# Fitting an antibody Fv to an XRE-family regulator

The target was an XRE-family transcriptional regulator from Thermoanaerobacter, or possibly one domain of it.

Target sequence: MDGFYSDLEAFGEELKNIRKSLGLSQSDVTEQVFISRDTLRKFENGKVIPKQETLDLLSHLYECKSIASSSHSQTRGTVPFI

Starting Fv, heavy chain (HC) and light chain (LC): VH: EVQLQQSGPELVQPGASVKISCKTSGYNFTDYVMHWVKQSHGKSLEWIGGISSLLDKTSYKQSFKDKATLTVDKSSSTAYMELNSLTSEDSAVYYCATKSFAYWGQGTLVTVSA VL: DILLTQSPAILSVSPGERVSFSCRASQSVADDLHWFQQRINGSPRLLIEYATTLVSGIPSRFSGSGSGTDFTLTINSVESEDIADYYCQQWDDDTLTFGSGTKLEIK

Predicted complex (target, then binder):
């Protein structure tokens, strides 16, 4: 996890892709994780680095939603923060 | 139909604690964060905190971290807020709200005797 | 903390008039600004989310506009049932805050 700025844009895009692959809107996420929709947009567009606490919440949410889809073994290797 | 039914009014002495309930129906309880809001008489609304029953996580406004405790009972689809060490400044109506404040309880009046 | 300043504190209008409520944020909140109605002895009721989106079931006479720091709630033709307090709310970055409110009086 070197190359800070290119990693941020790539990380934001990966967050967005994980959310979309789970069929979640930005509002669906912000209803669970105590951040605004604008803040989530900034994360996904690579404008702002999420705090570790926020990344942990997002990871927990996405794992919970992935388990509901019965893809448990596939999602263990796809935690949002690489 | 979504409904949030709060417990009835409380008249308490200074230094006591109170636990307010918010029983929900009409949706899957873990789908949304439950928020709690304070409204003092004649004043605006103040966010206290929220609890995600899906993630088992809470978030508090800093000024309420030592005042309020948020819990849930998933089996009864009920959220709780406990207020401790009550003073006259805690006299207010307290609301639960969910789905990004689209649904609100009816409010619980807490009166702390002077 | 982000402060939300609502002005004026009281609006007094006749039925059928157009009325506008102002909410100013102390720093930009983009479109993360929401409007609530609270009738006497009632709970808050969400009217407008994300500055401009009318909530399902809210009468079309209500509308919202603005972005950044300056936001407006408008009632095109005030009805007697609109007597209430109106609050703006922002949910950005650090904490959730509500404005001080504007009271609408009819006649």
């Amino acid at each position: 996890m070197d190359g800070f700025y290119s990693d941020l844009e790539a990380f934001g895009e990966e967050l967005k892709n994980i959310r979309k692959s789970l069929g979640l809107s930005q509002s669906d996420v912000t209803e669970q994780v105590f951040i605004s929709r604008d803040t989530l947009r900034k994360f996904e567009n690579g404008k702002v680095i999420p705090k570790q606490e926020t990344l942990d919440l997002l990871s927990h949410l996405y794992e919970c939603k992935s388990i509901a889809s019965s893809s448990h073994s596939q999602t263990r290797g796809t935690v949002p923060f690489i | 139909e979504v409904q949030l039914q709060q417990s009835g009014p409380e008249l308490v002495q200074p230094g006591a604690s109170v636990k307010i309930s918010c029983k929900t129906s009409g949706y899957n309880f873990t789908d949304y964060v439950m928020h709690w809001v304070k409204q003092s008489h004649g004043k605006s609304l103040e966010w206290i905190g929220g609890i995600s029953s899906l993630l088992d996580k809470t978030s508090y406004k800093q000024s309420f971290k030592d005042k309020a405790t948020l819990t849930v009972d998933k089996s009864s689809s009920t959220a709780y807020m406990e207020l401790n060490s009550l003073t006259s400044e805690d006299s207010a109506v307290y609301y639960c709200a969910t789905k990004s404040f689209a649904y609100w309880g009816q409010g619980t009046l807490v009166t702390v005797s002077a | 903390d982000i402060l939300l300043t609502q002005s004026p504190a009281i609006l007094s209008v006749s039925p059928g008039e157009r009325v506008s409520f102002s909410c100013r944020a102390s720093q930009s909140v983009a479109d993360d600004l929401h409007w609530f109605q609270q009738r006497i002895n009632g709970s808050p009721r969400l009217l407008i989310e994300y500055a401009t989106t009318l909530v399902s079931g809210i009468p079309s006479r209500f509308s919202g506009s603005g972005s950044g720091t300056d936001f407006t709630l408008t009632i095109n033709s005030v009805e007697s049932e609109d007597i209430a307090d109106y609050y703006c709310q922002q949910w950005d970055d650090d904490t959730l805050t509500f404005g001080s409110g504007t009271k609408l009086e009819i006649k």

Numbering ran sequentially along each chain, and binder positions carry the prefix HC or LC. The target's site comprised a short loop, Phe34 to Ser36, and the surrounding helices. Initially the HC lay against target Glu31, Gln32, Phe34 and the stretch from Leu57 to Cys64, while the LC met target Ser36, Arg37 and Asp38.

All structures and binding outcomes were computed, not measured. Each step altered the best design so far, called the template.

## 1. HC S52L + LC Y50W

HC Ser52 hydrogen-bonded to target Gln32, and LC Tyr50 rested against target Arg37. With both replaced, the predicted interface was far worse than the template's.

The variant could not be placed reliably on the target, so no contacts explained the loss, and neither substitution could be blamed alone. The starting design remained the template.

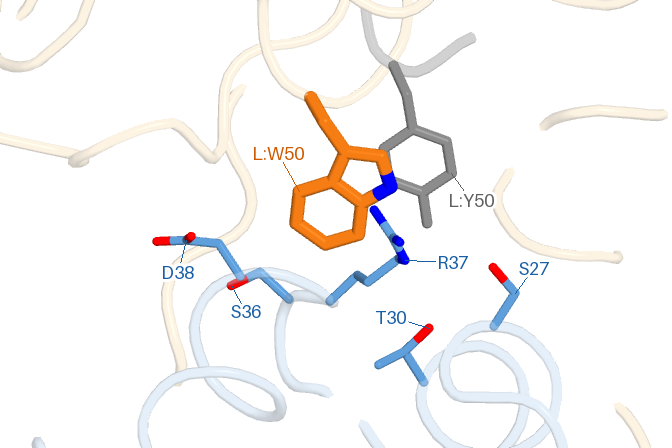
LC Y50W is shown with the old side chain gray, the new one orange, and target residues including Ser27 and Arg37 blue. Dashes in these pictures mark polar contacts in a single prediction; the text counts only contacts that most of the models share.

## 2. HC K57Y

HC Lys57, in CDR-H2, touched target Leu57. Substituting tyrosine greatly increased the predicted affinity, and the variant became the template.

The tyrosine spanned target Phe34 and Leu57 and hydrogen-bonded to Glu53. Elsewhere, HC Leu55 reached target Gln32, while LC Asp32 lost its bond to target Ser36. Fuller coverage of the hydrophobic patch, out to its polar edge, probably supplied the gain.

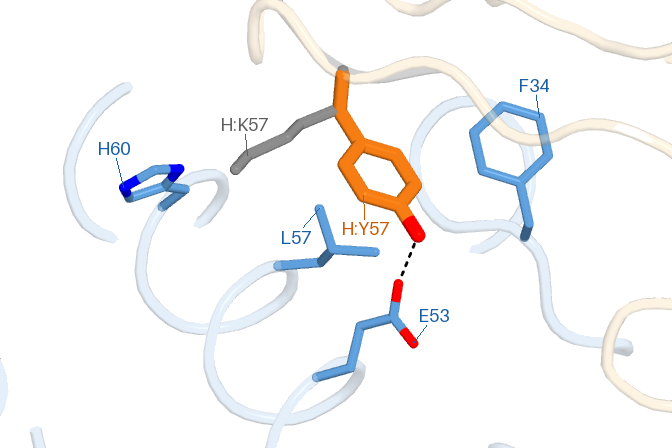
HC K57Y is shown with target Phe34, Glu53, Leu57 and His60.

## 3. HC S100L

HC Ser100, in CDR-H3, only grazed target Glu31. The leucine variant's modelled affinity seemed about the same as the template's, and it was not kept.

Leucine packed against target Glu31, and LC Asp92 gained a hydrogen bond to target Ser36. A hydrocarbon contact with a charged residue may have offered little reward.

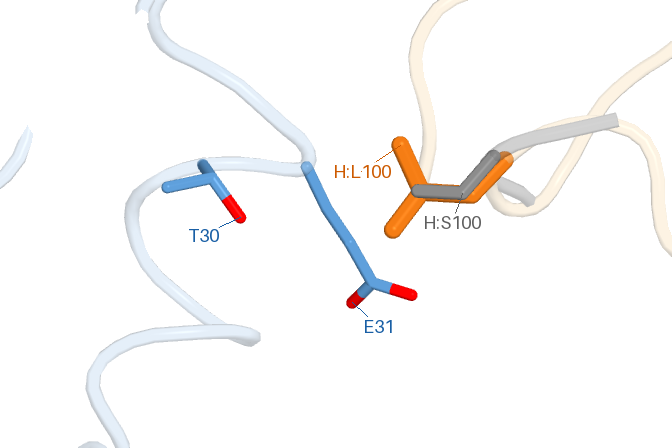
HC S100L is shown with target Thr30 and Glu31.

## 4. HC Y32S

HC Tyr32, in CDR-H1, lay against target Glu31. In predicted binding, serine left the design on a par with the template, which stayed in place.

The serine hydrogen-bonded to that glutamate, and LC Asp93 bonded to the backbone of target Ser36. Polar contact apparently made up for the missing ring.

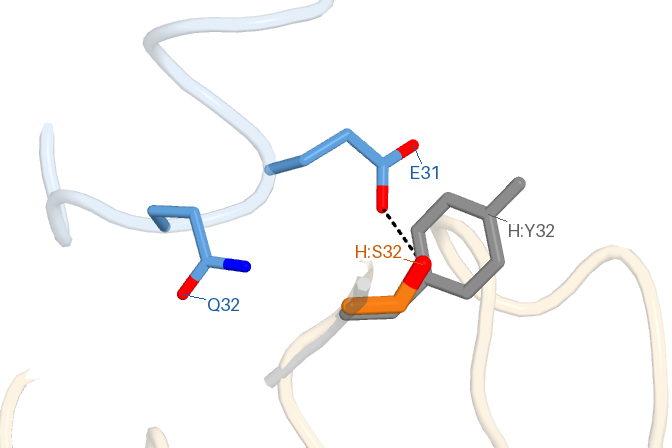
HC Y32S is shown with target Glu31 and Gln32.

## 5. HC Y57V

HC Tyr57 covered target Phe34 and Leu57 and bonded to Glu53. The prediction marked the valine variant as probably a much worse binder, and it was discarded.

Valine retained only the contact with target Leu57. Although hydrophobic, this branched side chain was presumably too short to span the patch.

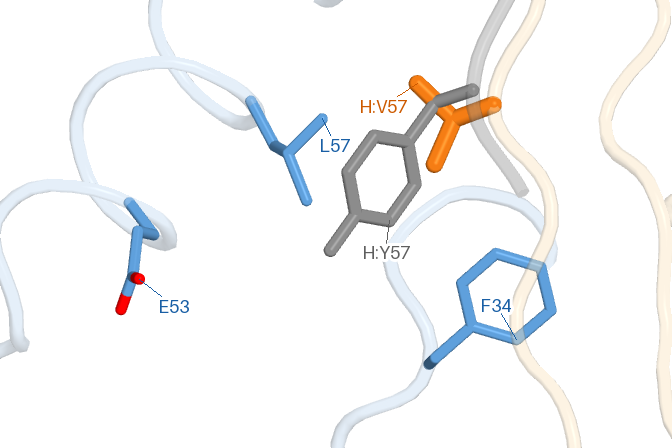
HC Y57V is shown with target Phe34, Glu53 and Leu57.

## 6. HC S100G

HC Ser100 made only marginal contact with target Glu31. In the model, glycine appeared to leave binding no better or worse, so serine stayed.

Glycine likewise just brushed the glutamate, suggesting that the serine side chain contributed little in this template.

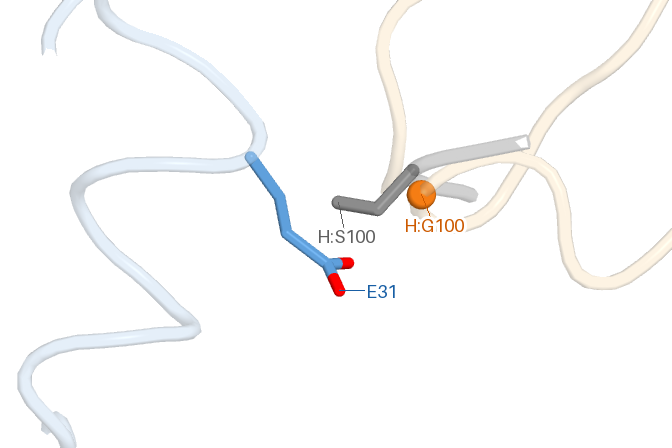
HC S100G is shown with target Glu31.

## 7. HC V33A + LC D94N

HC Val33, in CDR-H1, touched target Gln32 and Phe34 and shared a main-chain hydrogen bond with Glu31. LC Asp94, in CDR-L3, formed a salt bridge with target Lys51. The computed interface for the pair was better than the template's, and both were carried forward.

The alanine kept contact with target Phe34, and the asparagine bonded to that residue backbone to backbone, in place of the salt bridge. Less bulk and charge may have let the chains settle around the target loop, though the two contributions were not separated.

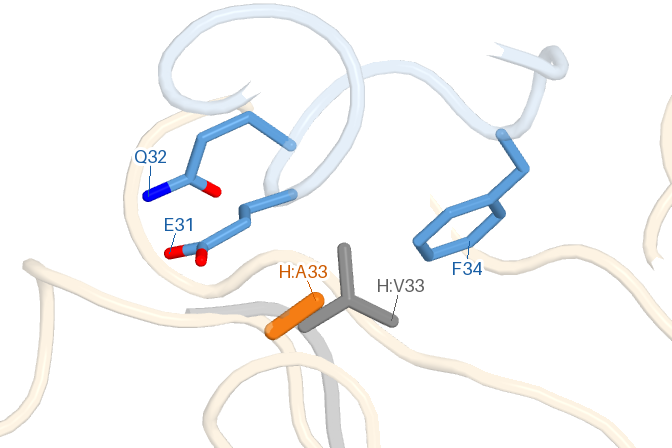
HC V33A is shown with target Glu31, Gln32 and Phe34.

## 8. HC K99R + LC A30S

HC Lys99, in CDR-H3, scarcely reached target Glu31, while LC Ala30, in CDR-L1, touched target Asp38. Together the substitutions did not appreciably alter predicted affinity and were not adopted.

Arginine made a backbone hydrogen bond to target Glu31, and serine preserved the contact with target Asp38. HC Tyr57 lost its bond to target Glu53, so small polar gains and losses may have cancelled.

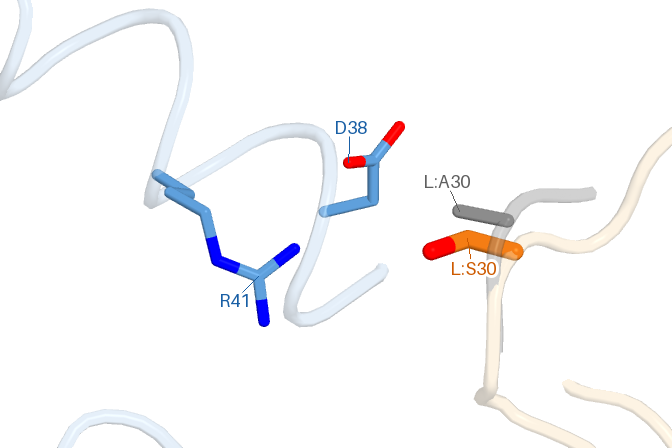
LC A30S is shown with target Asp38 and Arg41.

## 9. HC S100L

In the updated template, HC Ser100 still only skimmed target Glu31. The leucine variant's predicted affinity again seemed unchanged, and the template stood.

Leucine leaned on the glutamate as in step 3, reinforcing the inference that extra nonpolar contact there was worth little.

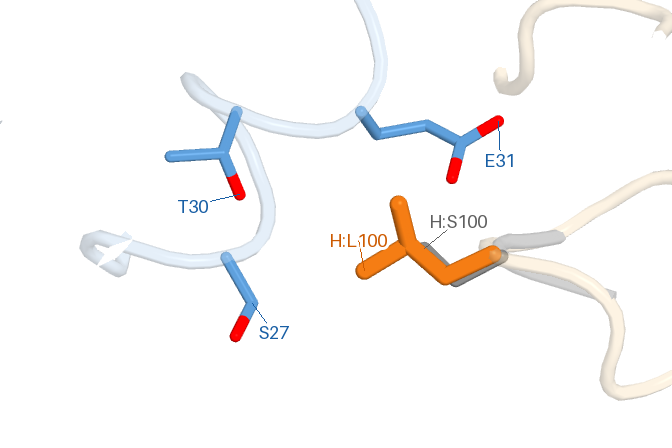
HC S100L is shown with target Ser27, Thr30 and Glu31.

## 10. HC A33V + HC Y57I + LC N94S

All three old residues met target Phe34: HC Ala33 and HC Tyr57 by packing, LC Asn94 through its backbone. The tyrosine also engaged target Leu57 and Glu53. The combination was predicted to make the binder far inferior to the template and was dropped.

Valine touched target Glu31, Gln32 and Phe34. Isoleucine reached target Phe34 and Leu57 but not Glu53, and serine found no lasting partner. HC His35 also lost target Phe34, and LC Asp32 lost target Ser36. The fit around the loop had probably deteriorated, with no single substitution identifiable as the cause.

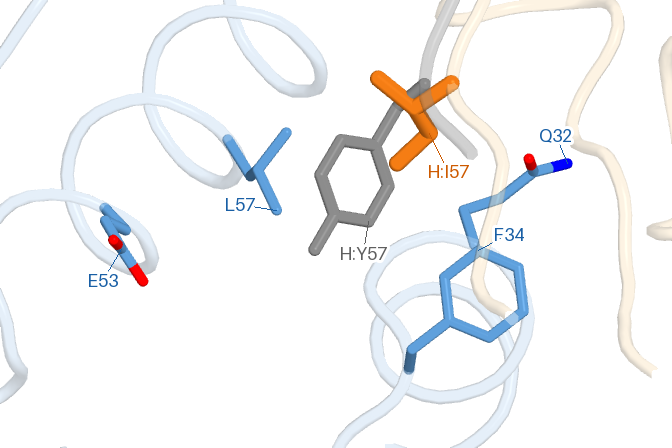
HC Y57I is shown with target Gln32, Phe34, Glu53 and Leu57.

## 11. HC Y57K + HC S100N

HC Tyr57 engaged target Phe34, Leu57 and Glu53, whereas HC Ser100 hardly met target Glu31. The prediction classed the pair as probably neutral, and the template was retained.

Unlike the starting lysine, this one covered both target Phe34 and Leu57 and formed a salt bridge with Glu53. The asparagine packed against target Glu31 and made a backbone hydrogen bond to it. Among other shifts, HC Asp31 paired with target Lys65. Lysine could apparently span the patch in this setting, although the second substitution may have masked a cost.

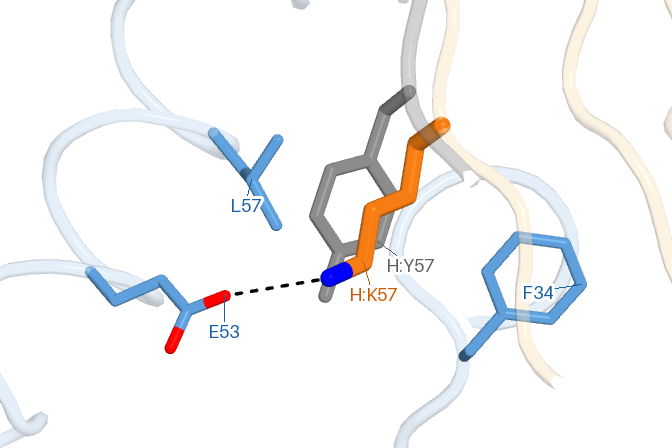
HC Y57K is shown with target Phe34, Glu53 and Leu57.

## 12. LC D92G + LC D93N + LC T95N

Within CDR-L3, LC Asp92 and LC Thr95 had no stable target contact, and LC Asp93 merely brushed target Phe34, Ile35, Ser36 and Thr39. In the model, the triple substitution appeared to improve binding, and it became the template.

LC Asn93 packed against target Ile35 and Thr39 and hydrogen-bonded to Thr39 and the Ser36 backbone. LC Gly92 grazed the target loop, while LC Asn95 remained unengaged. LC Trp91 gained a bond to the backbone of target Ile35, and HC Tyr57 lost its bond to target Glu53. Removing two carboxylates, which are costly to shield from water, may have allowed a closer approach, but the credit belonged to the set.

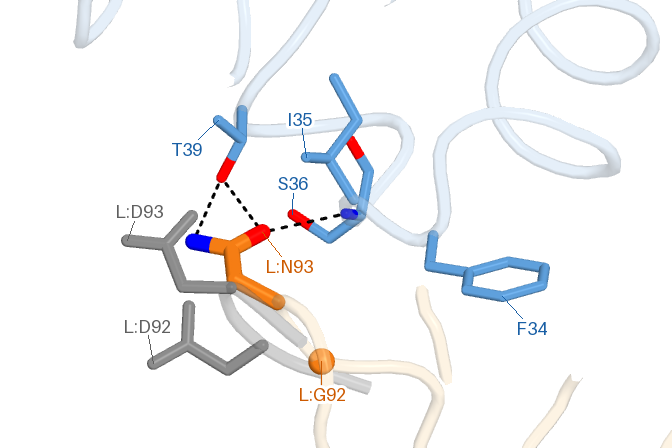
LC D93N and LC D92G are shown with target Phe34, Ile35, Ser36 and Thr39.

## 13. LC N93Y

LC Asn93 held target Ile35, Ser36 and Thr39 through packing and hydrogen bonds. The predicted interface with tyrosine was worse than the template's, so asparagine stayed.

Tyrosine still touched target Ile35 and Thr39 and extended to Phe43, Lys51 and Thr54, bonding to Thr54 and the Lys51 backbone. However, the asparagine's hydrogen bonds disappeared, as did those from LC Asp32 to the target Arg37 backbone and from LC Tyr50 to target Ser27. The larger ring may have displaced the LC, outweighing its own new contacts and bonds gained by the HC.

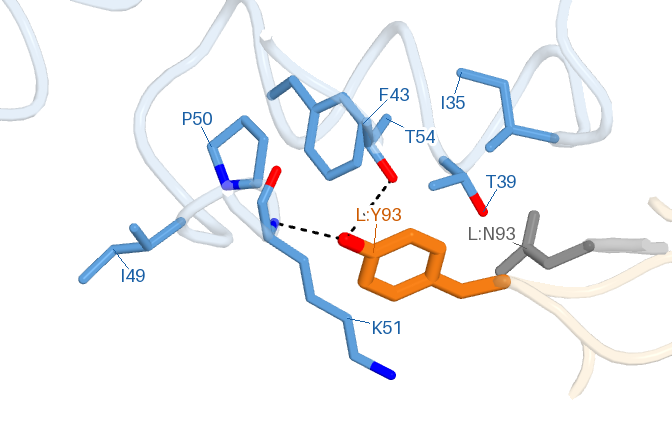
LC N93Y is shown with target Ile35, Thr39, Phe43, Lys51 and Thr54.

## 14. HC H35L + HC Y57P

HC His35 and HC Tyr57 both lay against target Phe34, with the tyrosine also covering Leu57. The pair of substitutions sharply decreased predicted affinity and was rejected.

Leucine maintained contact with target Phe34, but proline reached only Leu57, and HC Ser100 lost a hydrogen bond to target Glu31. Proline's short reach recalled step 5, and its ring may have strained CDR-H2, though the leucine could also have contributed.

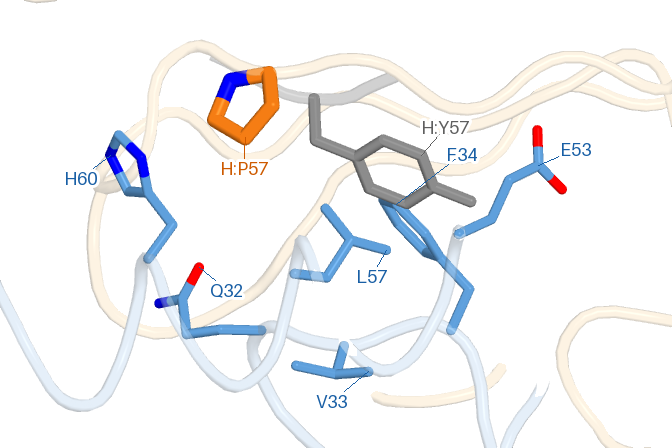
HC Y57P is shown with target residues including Phe34, Glu53 and Leu57.

## 15. HC S52Q

HC Ser52, in CDR-H2, hydrogen-bonded to target Gln32. The glutamine variant's modelled affinity seemed lower than the template's, and serine was kept.

Glutamine preserved the bond and added packing, but HC Leu54 and HC Leu55 both lost target Gln32, and HC Ala33 lost its backbone bond to target Glu31. The longer side chain probably crowded its neighbours away.

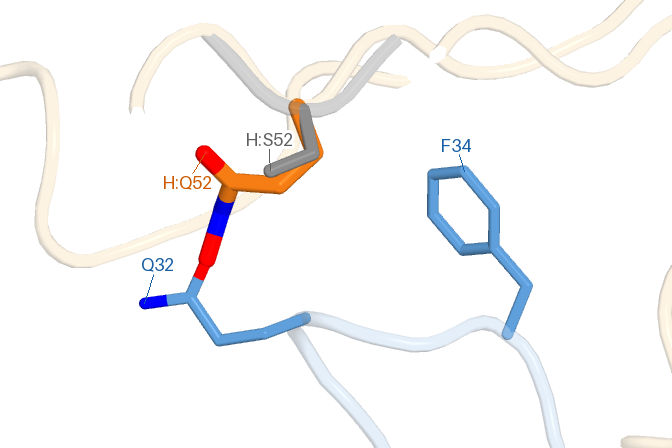
HC S52Q is shown with target Gln32 and Phe34.

## 16. LC Y50S + LC N93H

LC Tyr50, in CDR-L2, bonded to target Ser27 and rested on Arg37, while LC Asn93 engaged target Ile35, Ser36 and Thr39. In expected binding, the double variant was inferior to the template and was set aside.

Serine hydrogen-bonded to target Arg37, and histidine kept only target Ile35. LC Asp31 and LC Asp32 gained salt bridges with target Arg41 and Arg37, respectively, but LC Trp91 lost its bond to target Ile35 and LC Asp32 its contact with target Ser36. The new charge pairs apparently could not replace a close fit along the loop.

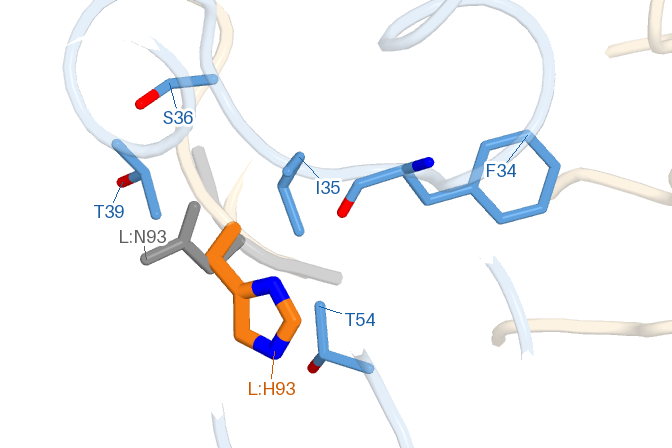
LC N93H is shown with target Phe34, Ile35, Ser36 and Thr39.

## 17. HC Y32K

HC Tyr32 packed against target Glu31. The prediction marked the lysine variant as probably a worse binder, leaving the template unchanged.

Despite its complementary charge, lysine made only glancing contact with target Glu31 and with neighbouring Gln32. HC Lys99 gained a backbone bond to target Glu31, while LC Asp32 lost target Ser36. Since serine had been tolerated, failure to engage the glutamate was a likelier cause than loss of the ring itself.

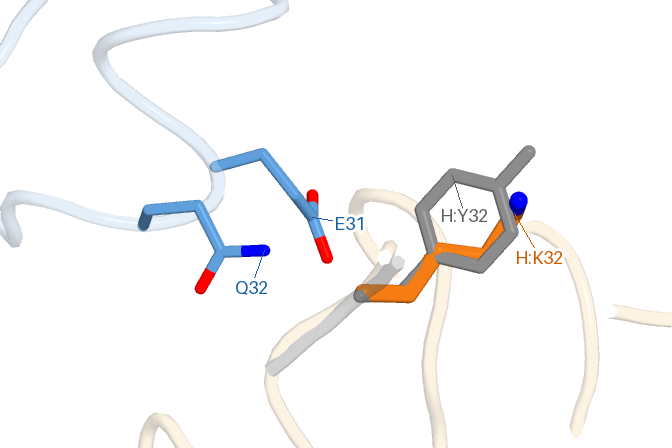
HC Y32K is shown with target Glu31 and Gln32.

## The resulting design

The best design came from step 12 and was predicted to bind far better than the start. It carried HC V33A + HC K57Y + LC D92G + LC D93N + LC D94N + LC T95N.

Final sequence: VH: EVQLQQSGPELVQPGASVKISCKTSGYNFTDYAMHWVKQSHGKSLEWIGGISSLLDYTSYKQSFKDKATLTVDKSSSTAYMELNSLTSEDSAVYYCATKSFAYWGQGTLVTVSA VL: DILLTQSPAILSVSPGERVSFSCRASQSVADDLHWFQQRINGSPRLLIEYATTLVSGIPSRFSGSGSGTDFTLTINSVESEDIADYYCQQWGNNNLTFGSGTKLEIK

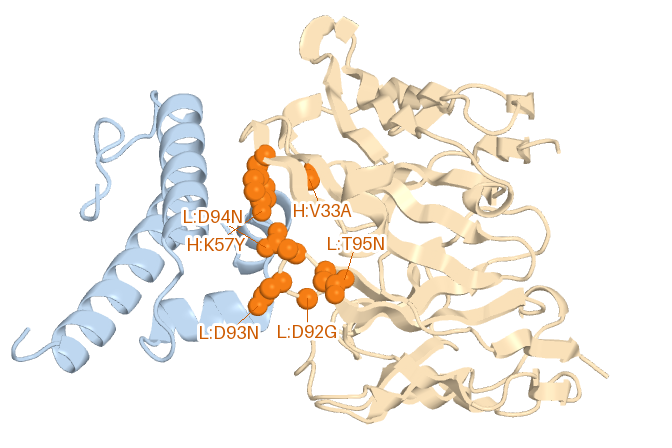
The whole final complex is shown with the target pale blue, the binder pale orange, and side chains differing from the start as orange spheres.

## What the target asked of a binder

The predictions favored surrounding target Phe34 and its loop with both chains. Tyrosine at HC 57, spanning target Phe34 and Leu57, gave the only gain traced to a single substitution, and its bond to target Glu53 appeared dispensable. Lysine matched it in one later combination, whereas designs with valine, isoleucine or proline there fared much worse, the last two alongside other changes.

They also favored, as groups of substitutions, a small HC Ala33 and a less acidic CDR-L3, with LC Asn93 and LC Asn94 bonding to the target loop's backbone. Target Gln32 was best served by compact HC Ser52 beside HC Leu54 and HC Leu55. Target Glu31 accepted tyrosine or serine at HC 32, and HC 100 tolerated every residue tried. LC Tyr50 against target Arg37 seemed worth keeping, although it was never varied alone.

The predictions argued against extra bulk at HC 52 or LC 93 and against lysine at HC 32. Added contacts were a poor bargain when they unsettled the neighbouring ones.